The target is a DUF1476 domain-containing protein from Alsobacter.

Target sequence: MSINAAQSDITRQRDAVLKEGMRSMWTHALGRTVLDLARVGELDAKHLLAELERRLSDAKHEPAQALRMEAFDEALSRLREALAEAA

Starting nanobody, numbered sequentially along the chain: QVQLQESGGGLVQAGGSLRLSCAASGSISSINYNGWYRQAPGKQRELVAHSYGDTQALYADSVKGRFTISRDNAKNTVYLQMNSLKPEDTAVYYCNAVRFLPSFGLYEYWGQGTQVTVSS

Predicted complex (target, then binder):
């Protein structure tokens, strides 16, 4: 195995580990969004989905901050799954 | 703020061992990621070992089986045990830590580095 290939693999593994770590912050992403909507009297499932989608989109437009979007992406996935179960 | 300070570097003969320490000024229980990097003269800094929380540590192929990363939360210290050292391991070794913020940003911290020299 070439030295460059081996170093590239561990660098990719580091990035994946950091992405997964940020995904575990999904509860903070969800909770903050819930509280923000509650404060303005707009908390319901529809607004929560839309606001999480908006916050995910905002994070994507900051290319150096890809890790931030992992938390919002996971929060969205979890919320969509829960809503589908209730239907 | 977390400040990192490496120690344990030095001169060692090939085949020898060293244990590097990285003492943190703040609690490392709030740190999500720990890494060790090295930079040999004229080369780019490379990742040697890293761990995230309680997950299995990952190593560069060039050090796998010889180096072990660990941490002791009670002592606020991260370690790199280096066995079967080779002249190719000669480098400045840097401790790295990443803390995820509740605001979804992160802080990345670096030590000043400690020299490891392996003579043949």
């Amino acid at each position: 195995m070439s030295i460059n290939a081996a170093q590239s693999d561990i660098t990719r593994q580091r990035d994946a580990v950091l992405k997964e770590g940020m995904r575990s912050m999904w509860t903070h992403a969800l909770g903050r969004t819930v509280l923000d909507l509650a404060r303005v009297g707009e908390l319901d499932a529809k607004h929560l989905l839309a606001e999480l989608e908006r916050r995910l989109s905002d994070a994507k437009h900051e290319p150096a901050q890809a890790l931030r979007m992992e938390a919002f992406d996971e929060a969205l996935s979890r919320l969509r799954e829960a809503l589908a179960e209730a239907a | 703020q977390v400040q990192l300070q490496e120690s344990g570097g030095g001169l060692v003969q090939a085949g020898g061992s060293l244990r590097l320490s990285c003492a943190a000024s703040g609690s490392i229980s709030s740190i999500n990621y720990n890494g060790w990097y090295r930079q040999a003269p004229g080369k780019q800094r490379e990742l040697v070992a890293h761990s995230y929380g309680d997950t299995q540590a990952l190593y560069a192929d060039s050090v796998k089986g010889r180096f072990t990363i660990s941490r002791d939360n009670a002592k606020n210290t991260v370690y790199l045990q280096m066995n079967s050292l080779k002249p190719e391991d000669t480098a400045v070794y840097y401790c790295n830590a990443v803390r995820f913020l509740p605001s979804f940003g992160l802080y990345e911290y670096w030590g000043q580095g400690t020299q490891v020299t392996v003579s043949s």

All structures and outcomes described here come from computation, and none was measured in an experiment.

The first candidate, F100Y, ranks worse than the starting design. In the binder's CDR3 loop, F100 lies against target L18, G21 and M22, whereas the tyrosine version cannot be placed reliably on the target. Tyrosine adds only a hydroxyl, so this nonpolar patch may be a poor home for a polar group. The starting design remains the baseline, which changes only when a candidate beats it.

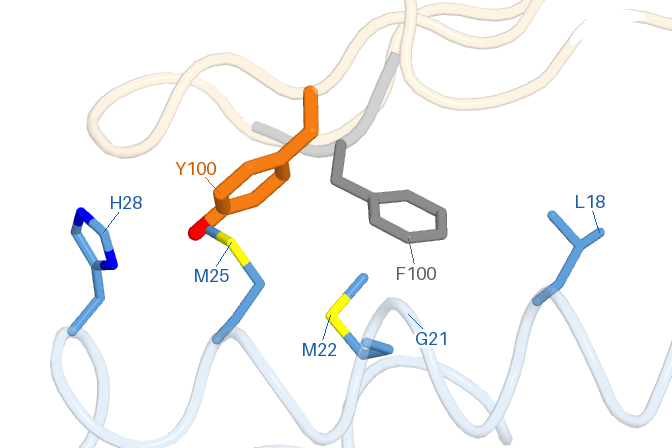
F100Y is overlaid on the baseline pose, with the old side chain gray, the new one orange and target L18, G21, M22, M25 and H28 blue. Only one of the repeated predictions is pictured each time, with dashes for its possible hydrogen bonds; a bond that most other predictions lack is treated as absent in the text.

Y52V/L101H scores far below the baseline. Binder Y52, in CDR2, rests on target V17 and G21, while L101 in CDR3 only grazes target M25. No dependable binding geometry emerges for the candidate. Valine may be too short to replace the ring, but its effect cannot be separated from that of the histidine.

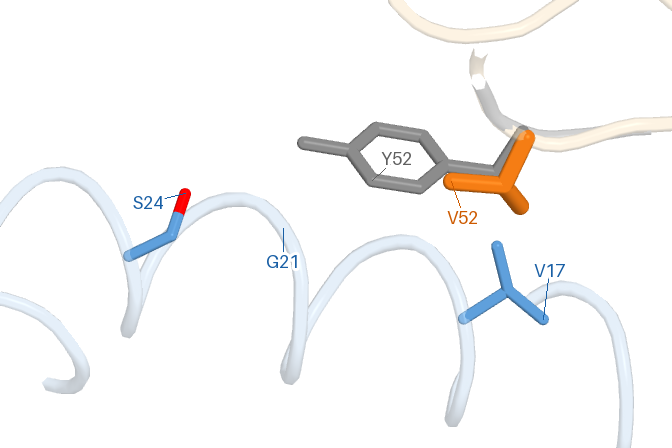
Y52V is overlaid on the baseline pose beside target V17, G21 and S24.

With Y33N/S103R, predicted affinity falls sharply. Y33 in CDR1 hydrogen-bonds to target R14 and leans against R14 and L18, while S103 in CDR3 sits at the edge of target R32 and R68. The new complex is too uncertain to read. Losing the ring could be costly, as could bringing a positive charge near two arginines.

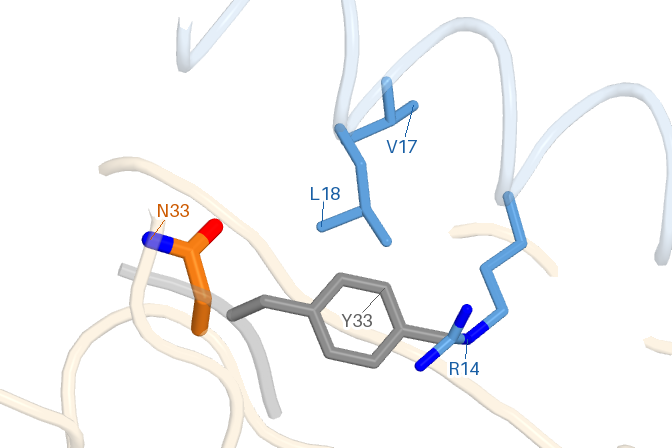
Y33N is superimposed on the baseline pose with target R14, V17 and L18.

V98D is far inferior by the score. This CDR3 valine makes only glancing contact with target R14 and L18, yet the aspartate version finds no convincing placement. An acid near an arginine can look attractive, but stripping water from a carboxylate is expensive, and here that cost probably goes unpaid.

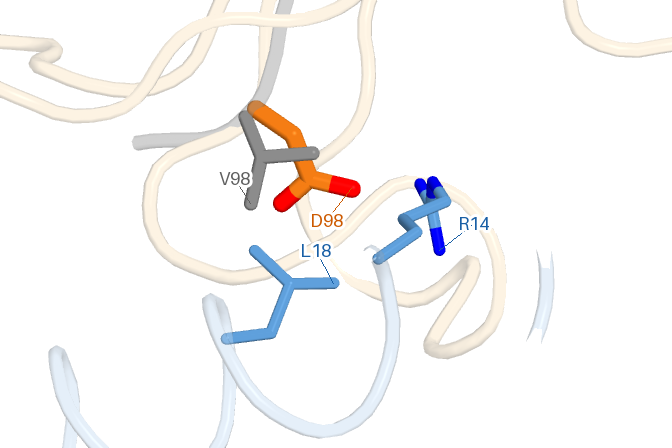
V98D is overlaid on the baseline pose near target R14 and L18.

Y33V/N96Q/F104Q comes out far behind. In the baseline, F104 of CDR3 nestles among target M25, H28, A29, R68, A71 and F72. Binder Y33 hydrogen-bonds to target R14, which N96 of CDR3 just brushes. The candidate has no trustworthy pose. Removing two aromatic contacts is a plausible cause, though no single substitution can be blamed.

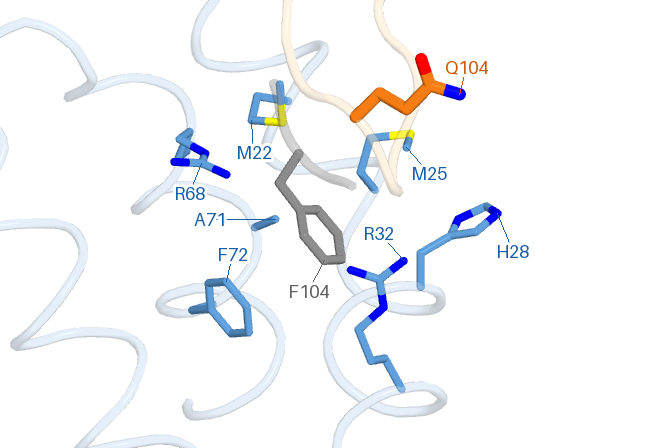
F104Q is overlaid on the baseline pose among target residues including M25, H28, R68 and F72.

F100T/L106Y ranks far worse. The baseline uses F100 to cover target L18, G21 and M22, and L106, also in CDR3, to touch target L67. The prediction does not settle where the replacements go. A small polar threonine may leave the nonpolar patch uncovered, and the pairing reveals little about Y106 itself.

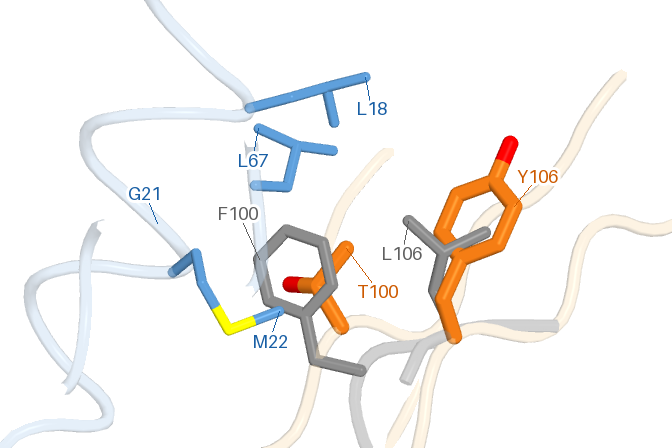
F100T and L106Y are superimposed on the baseline pose with target L18, G21, M22 and L67.

H50F scores above the baseline and takes its place. In CDR2, H50 contacts target I10, Q13 and R14, while F50 contacts R14 and V17. Binder Y33 also reaches target V17, and binder L58 reaches target I10. In exchange, Y33 lets go of target R14 and Y52 of target G21. The added nonpolar packing seems to outweigh the lost hydrogen bond.

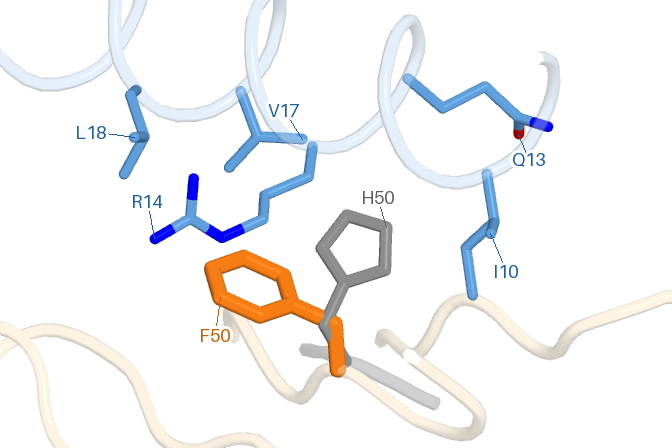
H50F is shown with target I10, Q13, R14, V17 and L18.

Predicted affinity falls with E108D. Binder E108, in CDR3, forms a salt bridge with target R14, but D108 holds no stable target contact. Elsewhere, some contacts appear and others vanish, including that of binder F100 with target L18. Since aspartate keeps the charge and is one methylene shorter, reach is the likely problem.

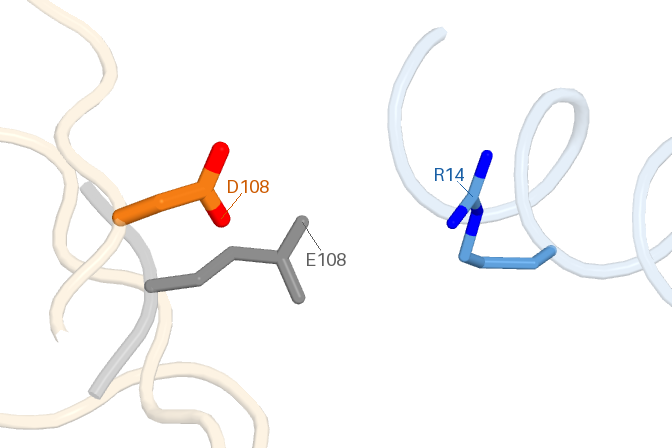
E108D is shown beside target R14.

Y52W ranks about level with the baseline and is not kept. Either ring rests on target V17. Binder F50 gains contact with target L18, while F104 loses contact with target M22. The position apparently has room for a larger aromatic group without profiting from it.

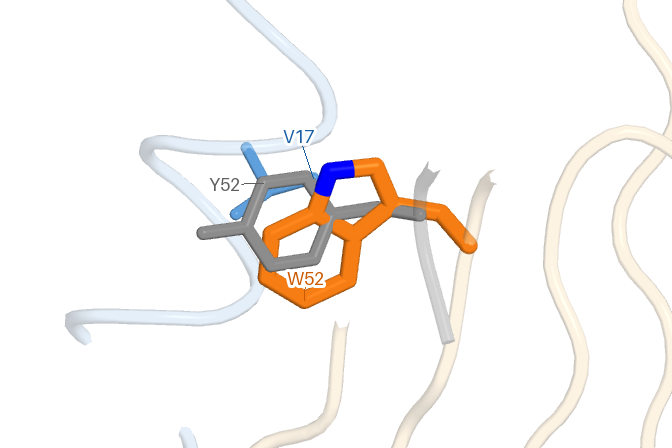
Y52W is shown against target V17.

F50H/Y52F/A57T, all in CDR2, comes out behind. Binder residue 50 keeps target V17 but loses R14, and residue 52 shifts from target V17 to G21. Residue 57 makes no lasting contact in either form. Binder L58 and F104 also lose target I10 and M25, respectively, although V98 gains target L18. Either ring substitution could account for the decline.

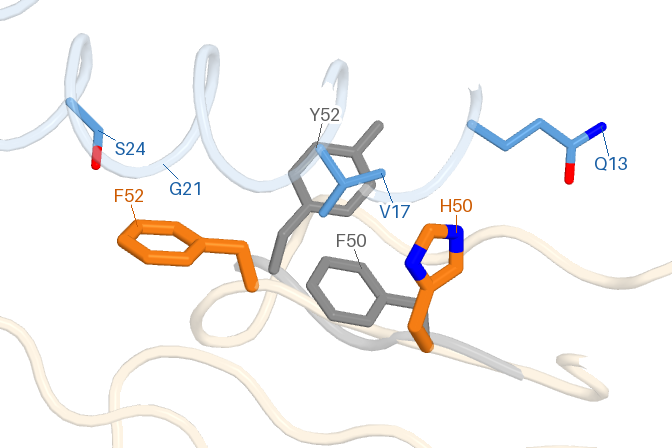
F50H and Y52F are shown near target Q13, V17, G21 and S24, with the old binder laid onto the new pose.

G105Y/L106Y is superior by the score and joins F50 in the baseline. Previously, these CDR3 positions only skimmed target L18, M22 and L67. Now Y105 lies against target Q65 and R68 and hydrogen-bonds to R68. Y106 fits against target M22, Q65, L67 and R68, hydrogen-bonds to the backbone of A64, A66 and L67, and uses its own backbone to bond with Q65.

Here a target loop runs into a helix, an arrangement that often leaves backbone groups free. Tyrosine plausibly suits it by offering both a broad ring and a hydroxyl, though the gain belongs to the pair.

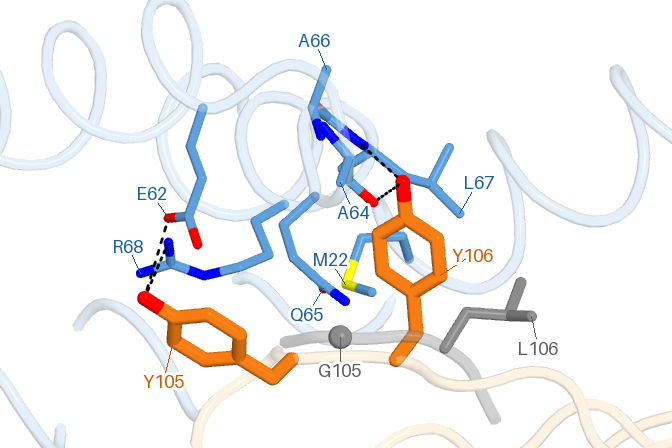
G105Y and L106Y are shown with target M22, E62 and A64 through R68.

F100H/Y105W/Y107T scores far below the new baseline. There, binder F100 spans target L18, G21, M22, M25 and L67, Y105 bonds to target R68, and Y107 scarcely meets target Q65. The altered CDR3 yields no reliable complex. A more polar ring at 100 and the missing hydroxyl at 105 are both reasonable suspects.

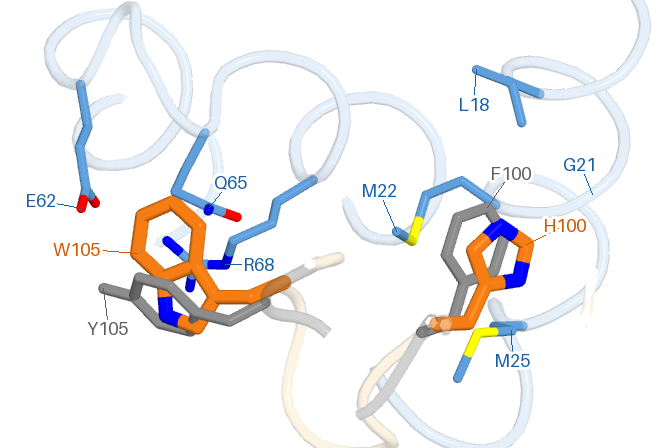
F100H and Y105W are overlaid on the baseline pose near target residues including L18, M22, Q65 and R68.

Y52M/Y105A ranks worse. M52 still touches target V17, but A105 barely reaches target Q65 and R68 and lacks the tyrosine's hydrogen bond. Neighbouring Y106 loses its packing with target R68 and its bonds to the backbone of A66 and L67. This suggests that Y105 helps position Y106, although the methionine may share responsibility.

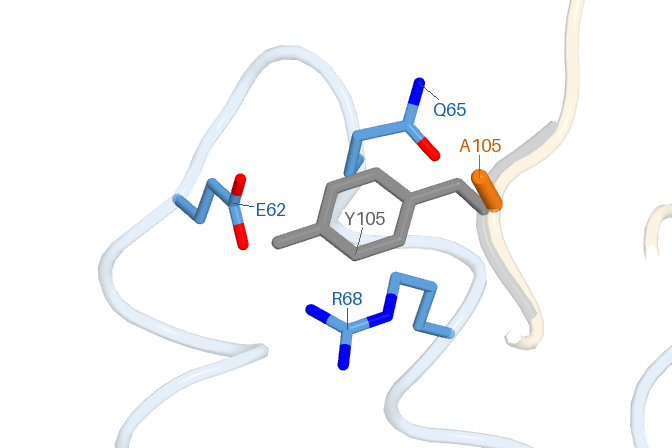
Y105A is shown with target E62, Q65 and R68.

For Y52F alone, predicted affinity falls steeply. Both rings contact target V17, so the local contacts do not explain the drop. Farther away, binder F100 loses target L18, while Y106 gains L18 but loses its packing on target Q65 and its bond to the A66 backbone. Because tryptophan was tolerated, a ring bearing a hydrogen-bond donor may matter at 52, though no such bond is identified.

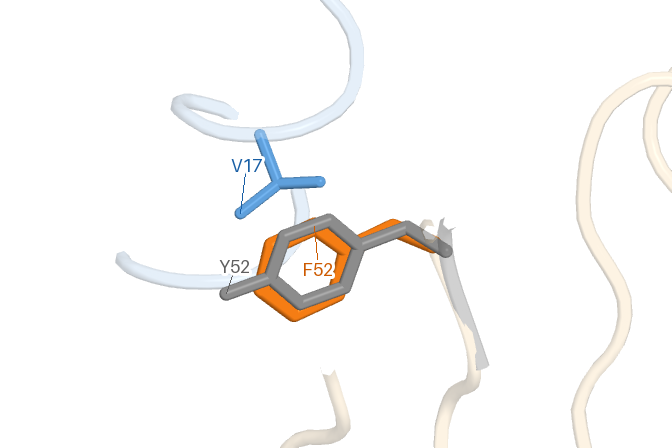
Y52F is shown beside target V17, with the old binder laid onto the new pose.

Y59V/F100P/Y107G is inferior by the score. Residue 59 in CDR2 grazes target I10 before and after, and G107 gives up only a faint touch on target Q65. P100, however, keeps none of the phenylalanine's extensive packing. Binder E108 also loses its salt bridge to target R14, and Y106 its packing on target R68. The proline is the likeliest cause, but it is not tested alone.

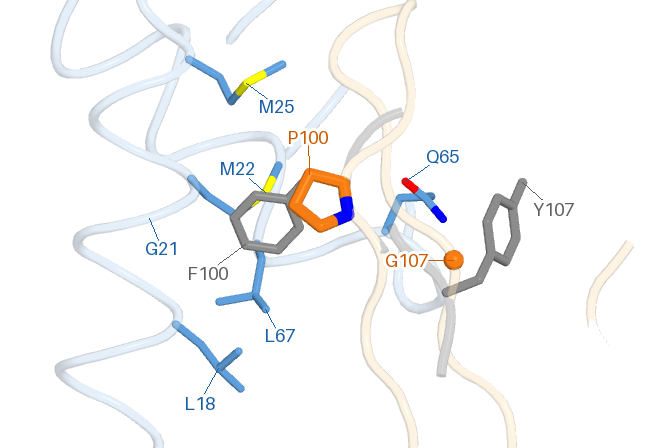
F100P and Y107G are shown with target L18, G21, M22, M25, Q65 and L67.

F50L/S103T scores about the same as the baseline, which stays in place. L50 retains target R14 but not V17, and binder L58 slips off target I10. T103, like the serine, stays on the fringe of target R32 and R68. An aromatic ring at 50 therefore seems dispensable in this setting.

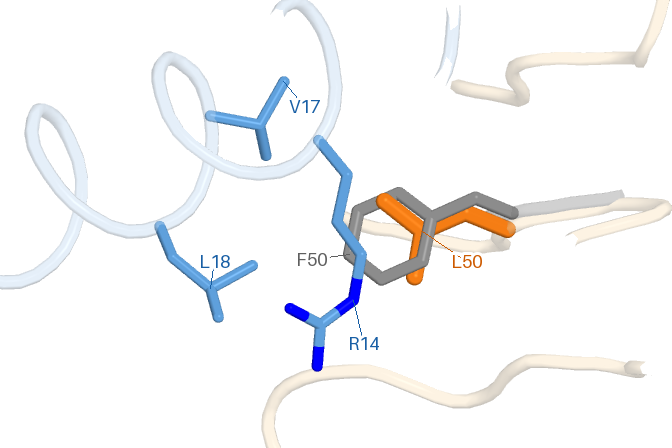
F50L is shown with target R14, V17 and L18.

F50H/D54G/F104L comes out ahead and becomes the baseline. Compared with phenylalanine, L104 gives up target H28 and R32, gains M22 and A71, and keeps M25, A29, R68 and F72. The restored H50 contacts target Q13 and R14 instead of R14 and V17. Binder Y33 regains its hydrogen bond to target R14, and Y52 its contact with target G21. Residue 54 in CDR2 has no steady contact either way.

Branched leucine may fit the nonpolar pocket between the target helices better than a flat ring does. Still, the renewed bonding around target R14 or a more flexible CDR2 could also contribute.

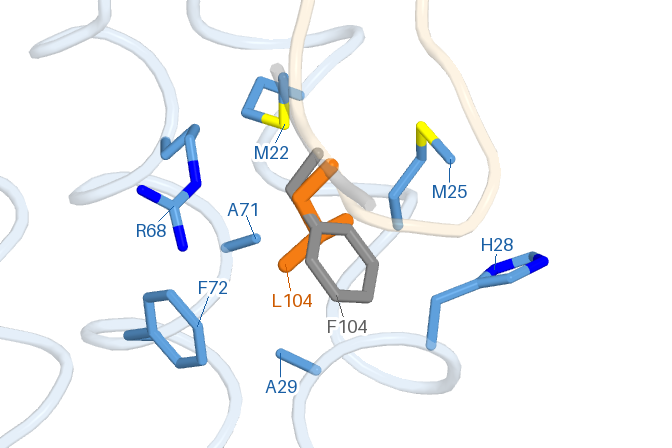
F104L is shown among target M22, M25, H28, A29, R68, A71 and F72.

H50E/E108D ranks worse. E50 only brushes target R14 and V17, where histidine packed against Q13 and R14. This time D108 keeps the salt bridge to target R14, but binder Y33 and framework Y37 both lose their hydrogen bonds to it. Extra negative charge near the arginine appears to be no replacement for well-placed partners.

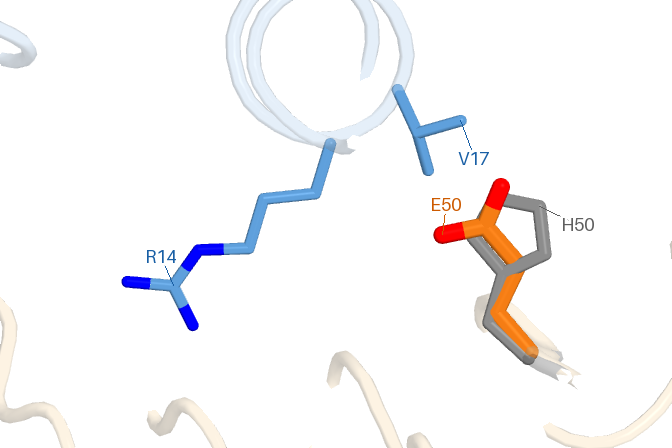
H50E is shown near target R14 and V17, with the old binder laid onto the new pose.

F100N/L104M comes out far behind and is discarded. In the baseline, F100 and L104 together cover a largely nonpolar stretch that includes target L18, M22, M25, L67 and F72. The candidate cannot be positioned with confidence. Small, polar asparagine probably serves this surface poorly, while the methionine's own effect remains unknown.

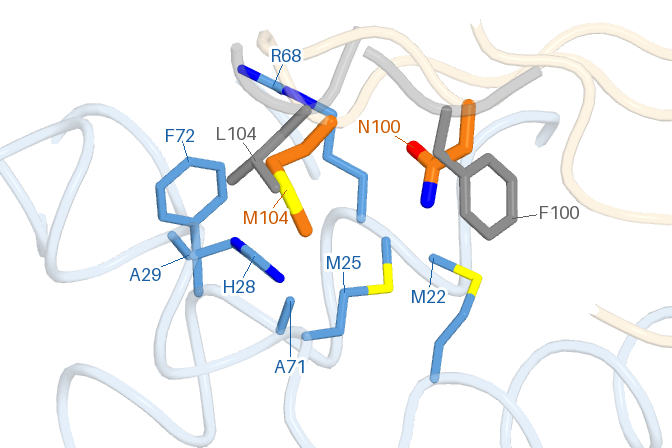
F100N and L104M are overlaid on the baseline pose near target residues including M22, M25, R68 and F72.

The best design overall carries D54G/F104L/G105Y/L106Y, with position 50 back at its original histidine. It ranks far better than the start, and its interface is predicted with confidence.

Final sequence: QVQLQESGGGLVQAGGSLRLSCAASGSISSINYNGWYRQAPGKQRELVAHSYGGTQALYADSVKGRFTISRDNAKNTVYLQMNSLKPEDTAVYYCNAVRFLPSLYYYEYWGQGTQVTVSS

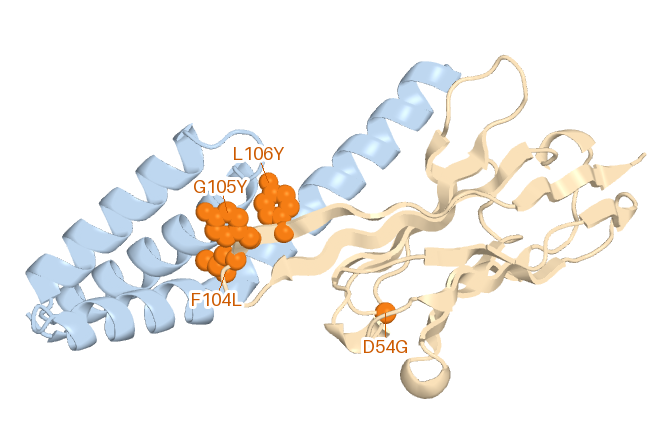
The final complex is shown with the target pale blue, the binder pale orange and the side chains that differ from the start as orange spheres.

Against this target, the predictions favor a CDR3 that covers the nonpolar helical surface. Phenylalanine at binder position 100 lies over target L18, G21, M22, M25 and L67, and every candidate replacing it ranks worse. A hydrophobic residue at 104, leucine in the best design, fills the pocket by target M25, A29, A71 and F72. Paired tyrosines at 105 and 106 add packing and hydrogen bonds along target E62 to R68.

They also favor surrounding target R14 with well-placed partners: hydrogen bonds from binder Y33, Y37 and N96, and a salt bridge from glutamate at 108. Binder position 52 does best with tyrosine or tryptophan against target V17, while 50 accommodates histidine, phenylalanine or leucine, depending on context. Framework E46 and L47 extend the interface to target Q7 and I10, but are not varied.

The clearest things to avoid, by these predictions, are an added hydroxyl at binder position 100, a missing one at 52, aspartate at 98 and a shortened acid at 108. Shrinking Y33 or Y105, or placing glutamine at 104 or glutamate at 50, also looks unfavorable, although that evidence comes only from combined substitutions.